The target is a bacterial glutathione S-transferase-like protein.

Target sequence: MIKLYQFQTCPFCIKVRNKLDEMELDYETIEVPKDKAKRTKIKELSGQIKVPVIEDSDGTVVNDSRKIIEYLEEKYS

Starting minibinder, 80 residues: SYKEVLKDKGNREKRKNVLKEIIDEVQSEEGEKVSKKTKDKFKVLIADYLQDVLGLDEDELEDIFDVIEEAIDEEIAANN

Computed backbone of the complex, before any changes:
């Protein structure tokens, strides 16, 4: 199960969700605090605080919407 | 330049006005005006424009997302 750390209103998160839906991949959304100082989980996972971030079932972590889409296409298409 | 205005956090109204000009350009390229149904599509198109055409990176863009949404909402209202 892919975990997507995101906000619903973030345009880059919309882009990644659209891609996951188009590829028919199962994923779970995890809401990230709006206060950047409270984004400790994604900082631990990825070393940075911007969304979107994915955590794949094998422990792979990818941030940056373009890199996420490239990763999904390489692994799952 | 549009890029320099958008990076200036101290002037929300100028940033919003630049975004409205960009929305107008994107509407022309798409051949349709933004509406409530197409709001998310345009949010993505505008964010992609800022990244691809103006060269803003994701760090710079996250600080603009709320102004993008406000500008799109005002354009939707103006289009009705």

All structures and binding outcomes described here were predicted by a computer model rather than measured.

## Trial 1: Asp40His

With Asp40His, the binder was predicted to bind far more weakly than the starting design. Asp40, in the binder's third helix, had rested against the target's Ile14. The histidine variant could not be placed reliably on the target, leaving the cause unclear, and the starting sequence remained the working design.

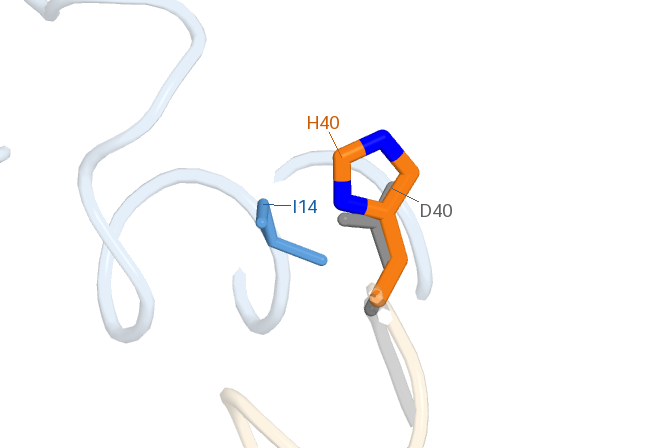
Asp40His near the target's Ile14, with the old side chain in gray, the new one in orange and the target in blue. The close-ups each come from a single predicted structure, whose polar contacts are dashed; only those that persist from model to model count as bonds in the text.

## Trial 2: Lys43Tyr

Lys43Tyr, also in helix 3, was predicted to bind more tightly and became the working design. The lysine had hydrogen-bonded to the backbone of the target's Thr9 and touched Pro11 and Ile14. Tyrosine gave up that bond and lay against Thr9 and Ile14, where its broad ring may have packed better. Elsewhere, a few contacts slipped away, while binder Asp40 and Asp59 gained salt bridges to target Arg17 and Lys50, respectively.

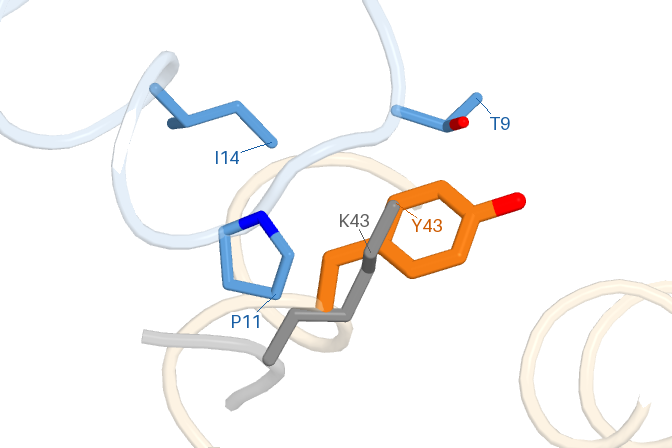
Lys43Tyr beside the target's Thr9, Pro11 and Ile14.

## Trial 3: Asp48Asn, Glu58Tyr and Phe65Leu

Together, Asp48Asn, Glu58Tyr and Phe65Leu gave a variant predicted to bind much more weakly. Asp48 in helix 3 had formed a salt bridge with the target's Lys15. In helix 4, Glu58 had touched target Phe12, and Phe65 had nestled among target Phe7, Cys10, Pro11 and Phe12. No dependable complex emerged, and no single edit could be blamed.

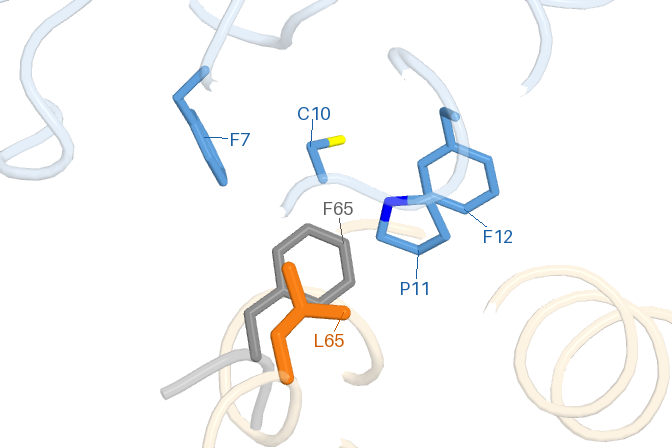
Phe65Leu with the target's Phe7, Cys10, Pro11 and Phe12.

## Trial 4: Glu69Asp

Predicted binding became far weaker with Glu69Asp. From helix 4, the glutamate had hydrogen-bonded to the target's Thr9 and formed a salt bridge with its Lys34. Aspartate keeps the charge but is one carbon shorter. Reach may have mattered in this design, though the variant's placement was too uncertain to tell.

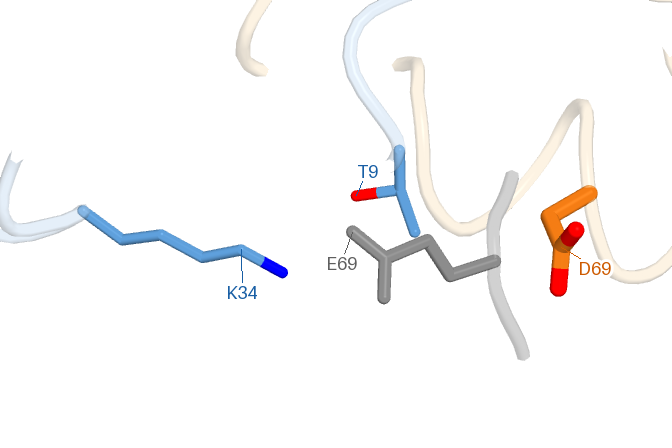
Glu69Asp near the target's Thr9 and Lys34.

## Trial 5: Glu62Asp

The Glu62Asp variant was predicted to bind more weakly. Glu62, in helix 4, had made salt bridges to the target's Lys36 and Arg39, and the shorter aspartate held only Lys36. Losing Arg39 was the likely cost, even though binder Glu58 picked up a salt bridge to target Lys50.

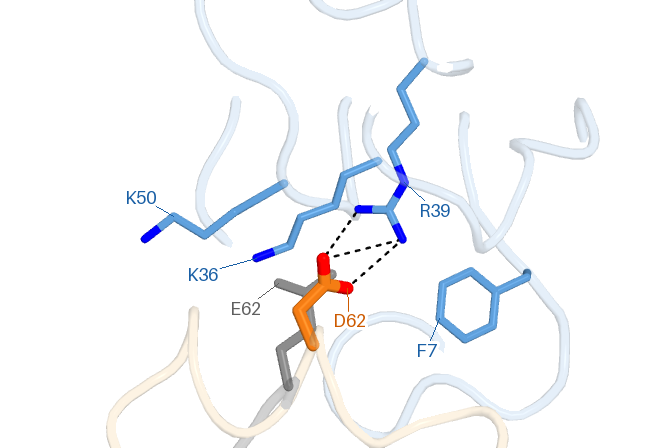
Glu62Asp among the target's Phe7, Lys36, Arg39 and Lys50.

## Trial 6: Gln51Trp

Gln51Trp was predicted to bind far more weakly than the working design. The glutamine, in helix 3, had leaned on the target's Phe12. Tryptophan offers more surface to an aromatic neighbor but also needs more room, which may be why the model found no convincing way to seat this variant.

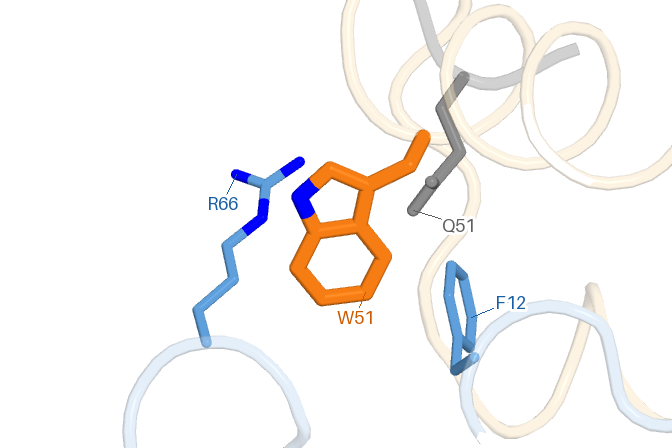
Gln51Trp with the target's Phe12 and Arg66.

## Trial 7: Glu58Arg

Reversing a charge with Glu58Arg produced a binder predicted to bind more tightly, and the edit joined Lys43Tyr in the working design. Glu58 had touched the target's Phe12 while sitting near the like charge of its Asp64. Arginine kept the Phe12 contact, lay along target Lys50 and hydrogen-bonded to the backbone of target Val51. Binder Val44 also reached target Pro11. Both the added contacts and relief from repulsion may have helped.

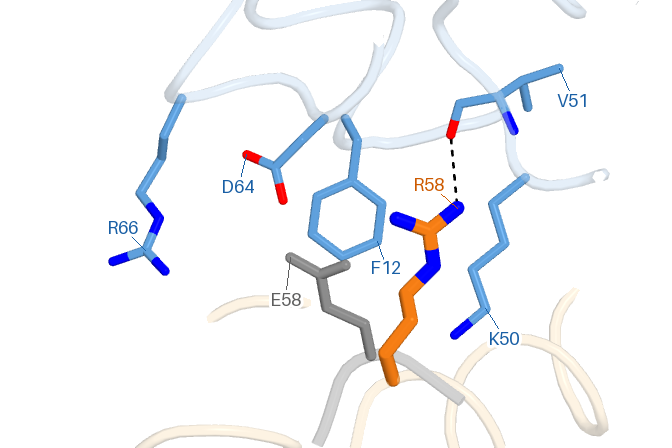
Glu58Arg amid the target's Phe12, Lys50, Val51, Asp64 and Arg66.

## Trial 8: Glu62Asp

Tried on the new working design, Glu62Asp was predicted to bind about as tightly and was not kept. By now Glu62 paired only with the target's Lys36, a salt bridge that aspartate preserved. With no Arg39 bridge left to lose, the shorter side chain apparently cost little.

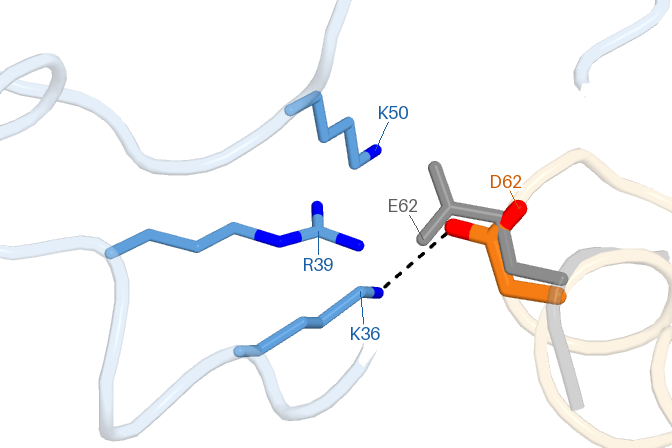
Glu62Asp beside the target's Lys36, Arg39 and Lys50.

## Trial 9: Glu69Asp

Glu69Asp, now alongside Arg58, was again predicted to bind far more weakly. The aspartate made no lasting contact with the target, giving up glutamate's links to Thr9 and Lys34. Binder Asp40 also lost its salt bridge to target Arg17. New contacts from binder Tyr43 and Asp52 seemingly did not compensate.

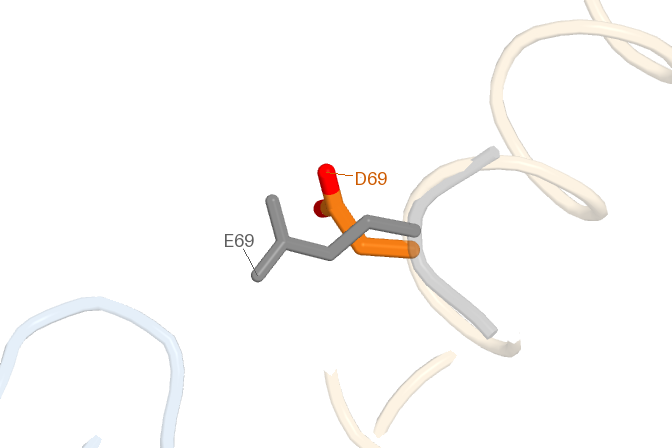
Glu69Asp, with the old binder laid onto the new pose and no target residue close enough to draw.

## Trial 10: Glu62Tyr

A binder carrying Glu62Tyr was predicted to bind much more weakly. The salt bridge to the target's Lys36 disappeared, and the tyrosine instead met target Phe12, Lys50 and the Val51 backbone. These had been the partners of binder Arg58, which lost Lys50 and paired with target Asp64. The ring may thus have competed with a useful neighbor as well as removing a useful charge.

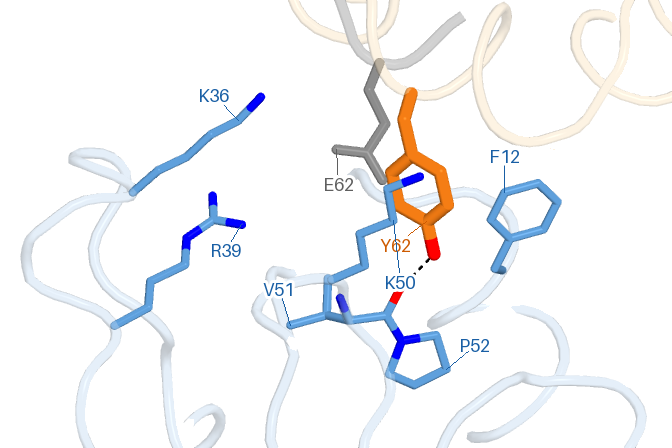
Glu62Tyr with the target's Phe12, Lys36, Arg39, Lys50, Val51 and Pro52.

## Trial 11: Glu62Lys

Glu62Lys greatly weakened predicted binding. It put a positive charge where glutamate had paired with the target's positive Lys36, and no trustworthy bound arrangement was found. Repulsion from that basic patch was a plausible cause.

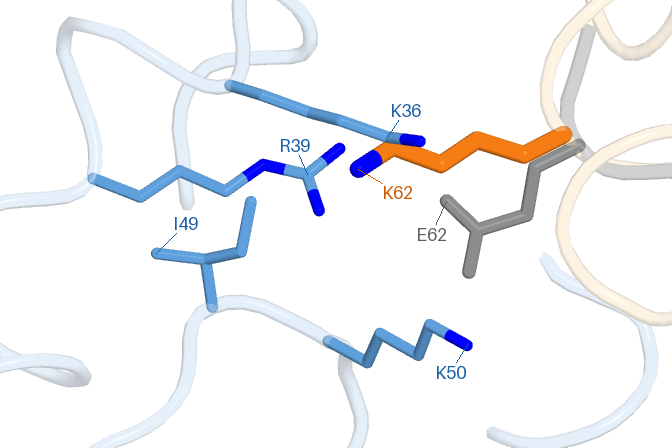
The Glu62Lys variant laid onto the earlier design's pose, near the target's Lys36, Arg39, Ile49 and Lys50.

## Trial 12: Ala47Glu

The model predicted that Ala47Glu would bind far more weakly. The small alanine in helix 3 had sat against the target's Pro11. The variant's position was unresolved, but a longer, charged side chain probably suited that close, nonpolar contact poorly.

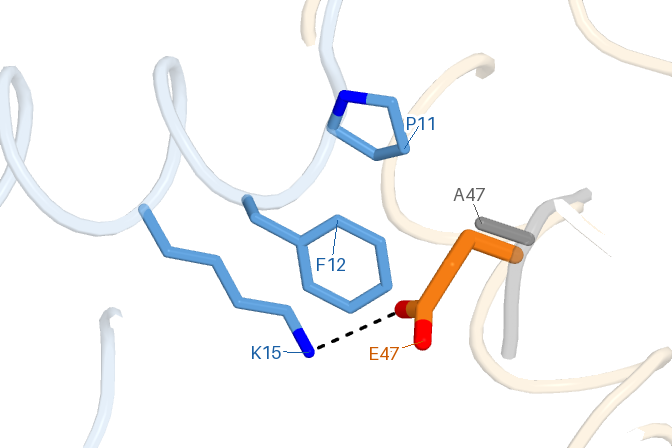
Ala47Glu next to the target's Pro11, Phe12 and Lys15.

## Trial 13: Glu69Phe

With Glu69Phe, the design was predicted to bind much more weakly. Phenylalanine's side chain could supply neither the hydrogen bond to the target's Thr9 nor the salt bridge to its Lys34. That mismatch may explain why the model could not settle on a complex.

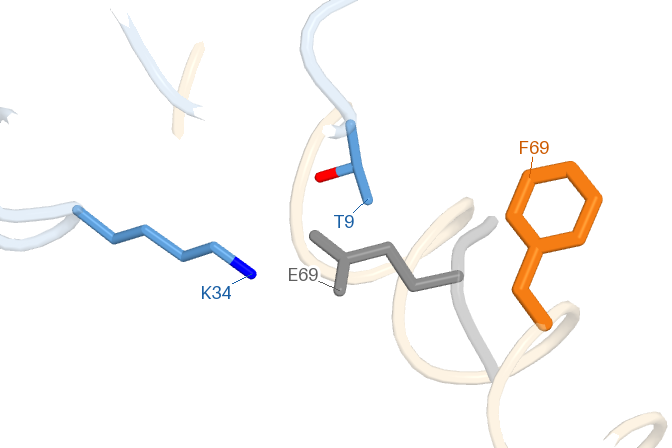
The Glu69Phe variant laid onto the earlier design's pose, by the target's Thr9 and Lys34.

## Trial 14: Arg58Pro

Arg58Pro was predicted to bind far more weakly. Proline still touched the target's Phe12 but lost the contact with Lys50 and the hydrogen bond to Val51. Farther along helix 4, binder Glu69 lost its hydrogen bond to target Thr9, perhaps because the helix sat differently.

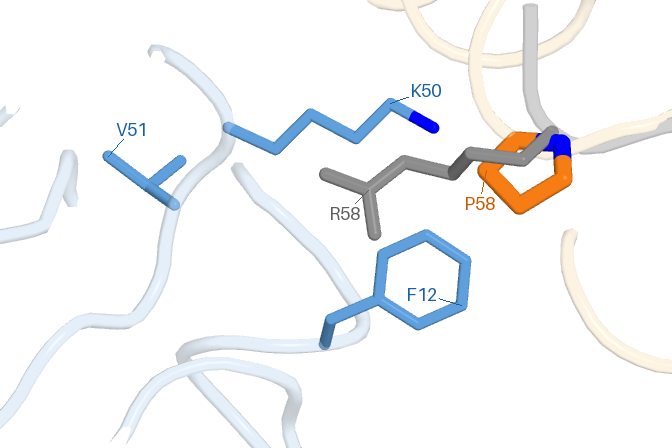
Arg58Pro facing the target's Phe12, Lys50 and Val51.

## Trial 15: Asp40Ile, Val44Ser and Gln51Phe

The helix 3 edits Asp40Ile, Val44Ser and Gln51Phe together made predicted binding far weaker. Isoleucine removed the charge that had paired with the target's Arg17. Serine replaced a nonpolar side chain lying against target Pro11, Ile14 and Lys15, and phenylalanine added bulk beside target Phe12. The variant had no reliable placement, and the edits' effects could not be separated.

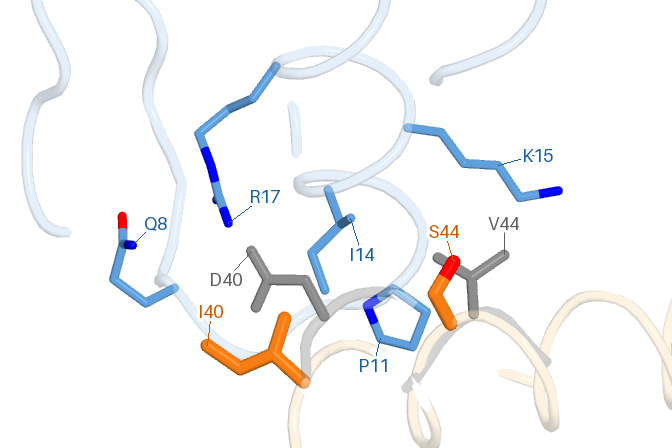
Val44Ser and Asp40Ile with the target's Gln8, Pro11, Ile14, Lys15 and Arg17.

## Trial 16: Glu62Phe

The Glu62Phe variant was predicted to bind much more weakly. Its bound position was uncertain, but phenylalanine could not have kept the salt bridge to the target's Lys36. Like the tyrosine and lysine results, this suggested that binder position 62 needed a negative charge.

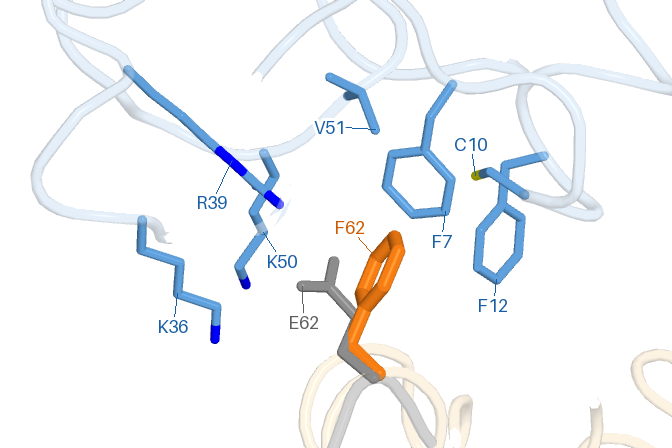
Glu62Phe among target residues including Phe12, Lys36, Arg39 and Lys50.

## Trial 17: Arg58Tyr

After Arg58Tyr, the binder was predicted to bind far more weakly. Local contacts did not explain this: like arginine, tyrosine touched the target's Phe12 and Lys50 and hydrogen-bonded to the Val51 backbone. The missing positive charge may have mattered, as may more distant losses, namely binder Asp40's salt bridge to target Arg17 and binder Glu69's hydrogen bond to target Thr9.

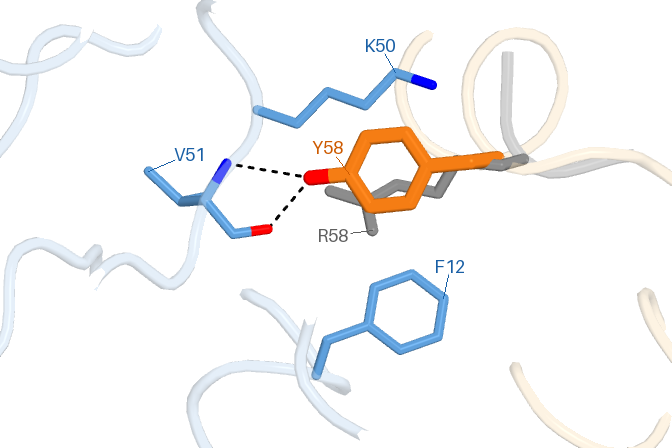
Arg58Tyr beside the target's Phe12, Lys50 and Val51.

## Trial 18: Leu61His

Leu61His led to much weaker predicted binding. Leucine, in helix 4, had made a hydrophobic contact with the target's Phe12. The more polar histidine was probably a poorer partner for that ring, though the modelled complex was too uncertain to confirm it.

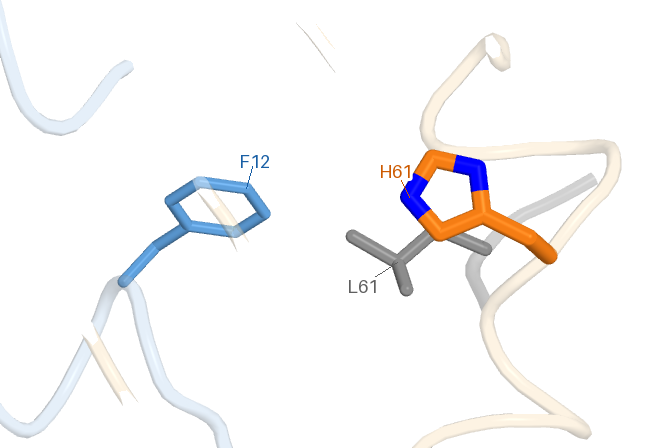
Leu61His next to the target's Phe12.

## Trial 19: Val34Leu, Tyr49Phe and Glu69Asp

Combining Val34Leu, Tyr49Phe and Glu69Asp gave a design predicted to bind more tightly, and all three edits were kept. Binder positions 34, in a loop, and 49, in helix 3, had no persistent target contact before or after. Asp69 held the salt bridge to target Lys34 but lost Thr9, and binder Val44 lost target Pro11.

These contacts did not explain the gain. Since Glu69Asp alone had twice fared badly, one or both companion edits may have adjusted the binder's own packing so that the shorter acid could reach Lys34.

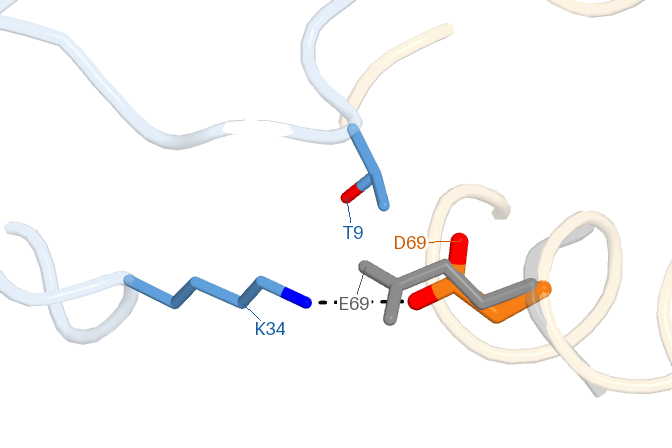
Glu69Asp with the target's Thr9 and Lys34.

## The resulting design

The best design overall came from trial 19. It carried Val34Leu, Lys43Tyr, Tyr49Phe, Glu58Arg and Glu69Asp, had a confidently modelled interface, and was predicted to bind far more tightly than the start.

Final sequence: SYKEVLKDKGNREKRKNVLKEIIDEVQSEEGEKLSKKTKDKFYVLIADFLQDVLGLDRDELEDIFDVIDEAIDEEIAANN

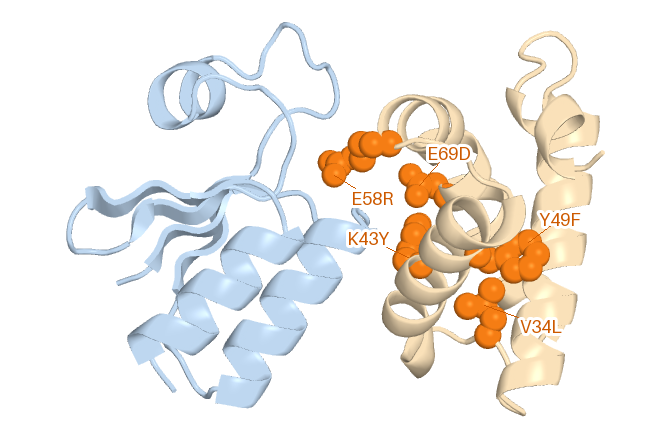
The whole final complex, with the target in pale blue, the binder in pale orange and side chains that differ from the start as orange spheres.

## What this target wants from a binder

The predictions favored a largely nonpolar center, with binder helices 3 and 4 covering the target's Pro11, Phe12 and Ile14. On the binder, that meant tyrosine at 43, a small alanine at 47 and leucine at 61. Val44 and Phe65 completed the patch, though neither was tested alone. At 58, arginine did best, lying against target Phe12 and Lys50 and bonding to the Val51 backbone.

Around that center, the predictions favored binder acids facing target bases: Asp40 with Arg17, Asp48 with Lys15, Asp59 with Lys50, Glu62 with Lys36, and an acid at 69 with Lys34. Aspartate served at 69 only when it came with Val34Leu and Tyr49Phe.

The same predictions argued against giving up the negative charge at binder position 62, and against histidine at 40 or 61, glutamate at 47, tryptophan at 51, proline or tyrosine at 58, and phenylalanine at 69.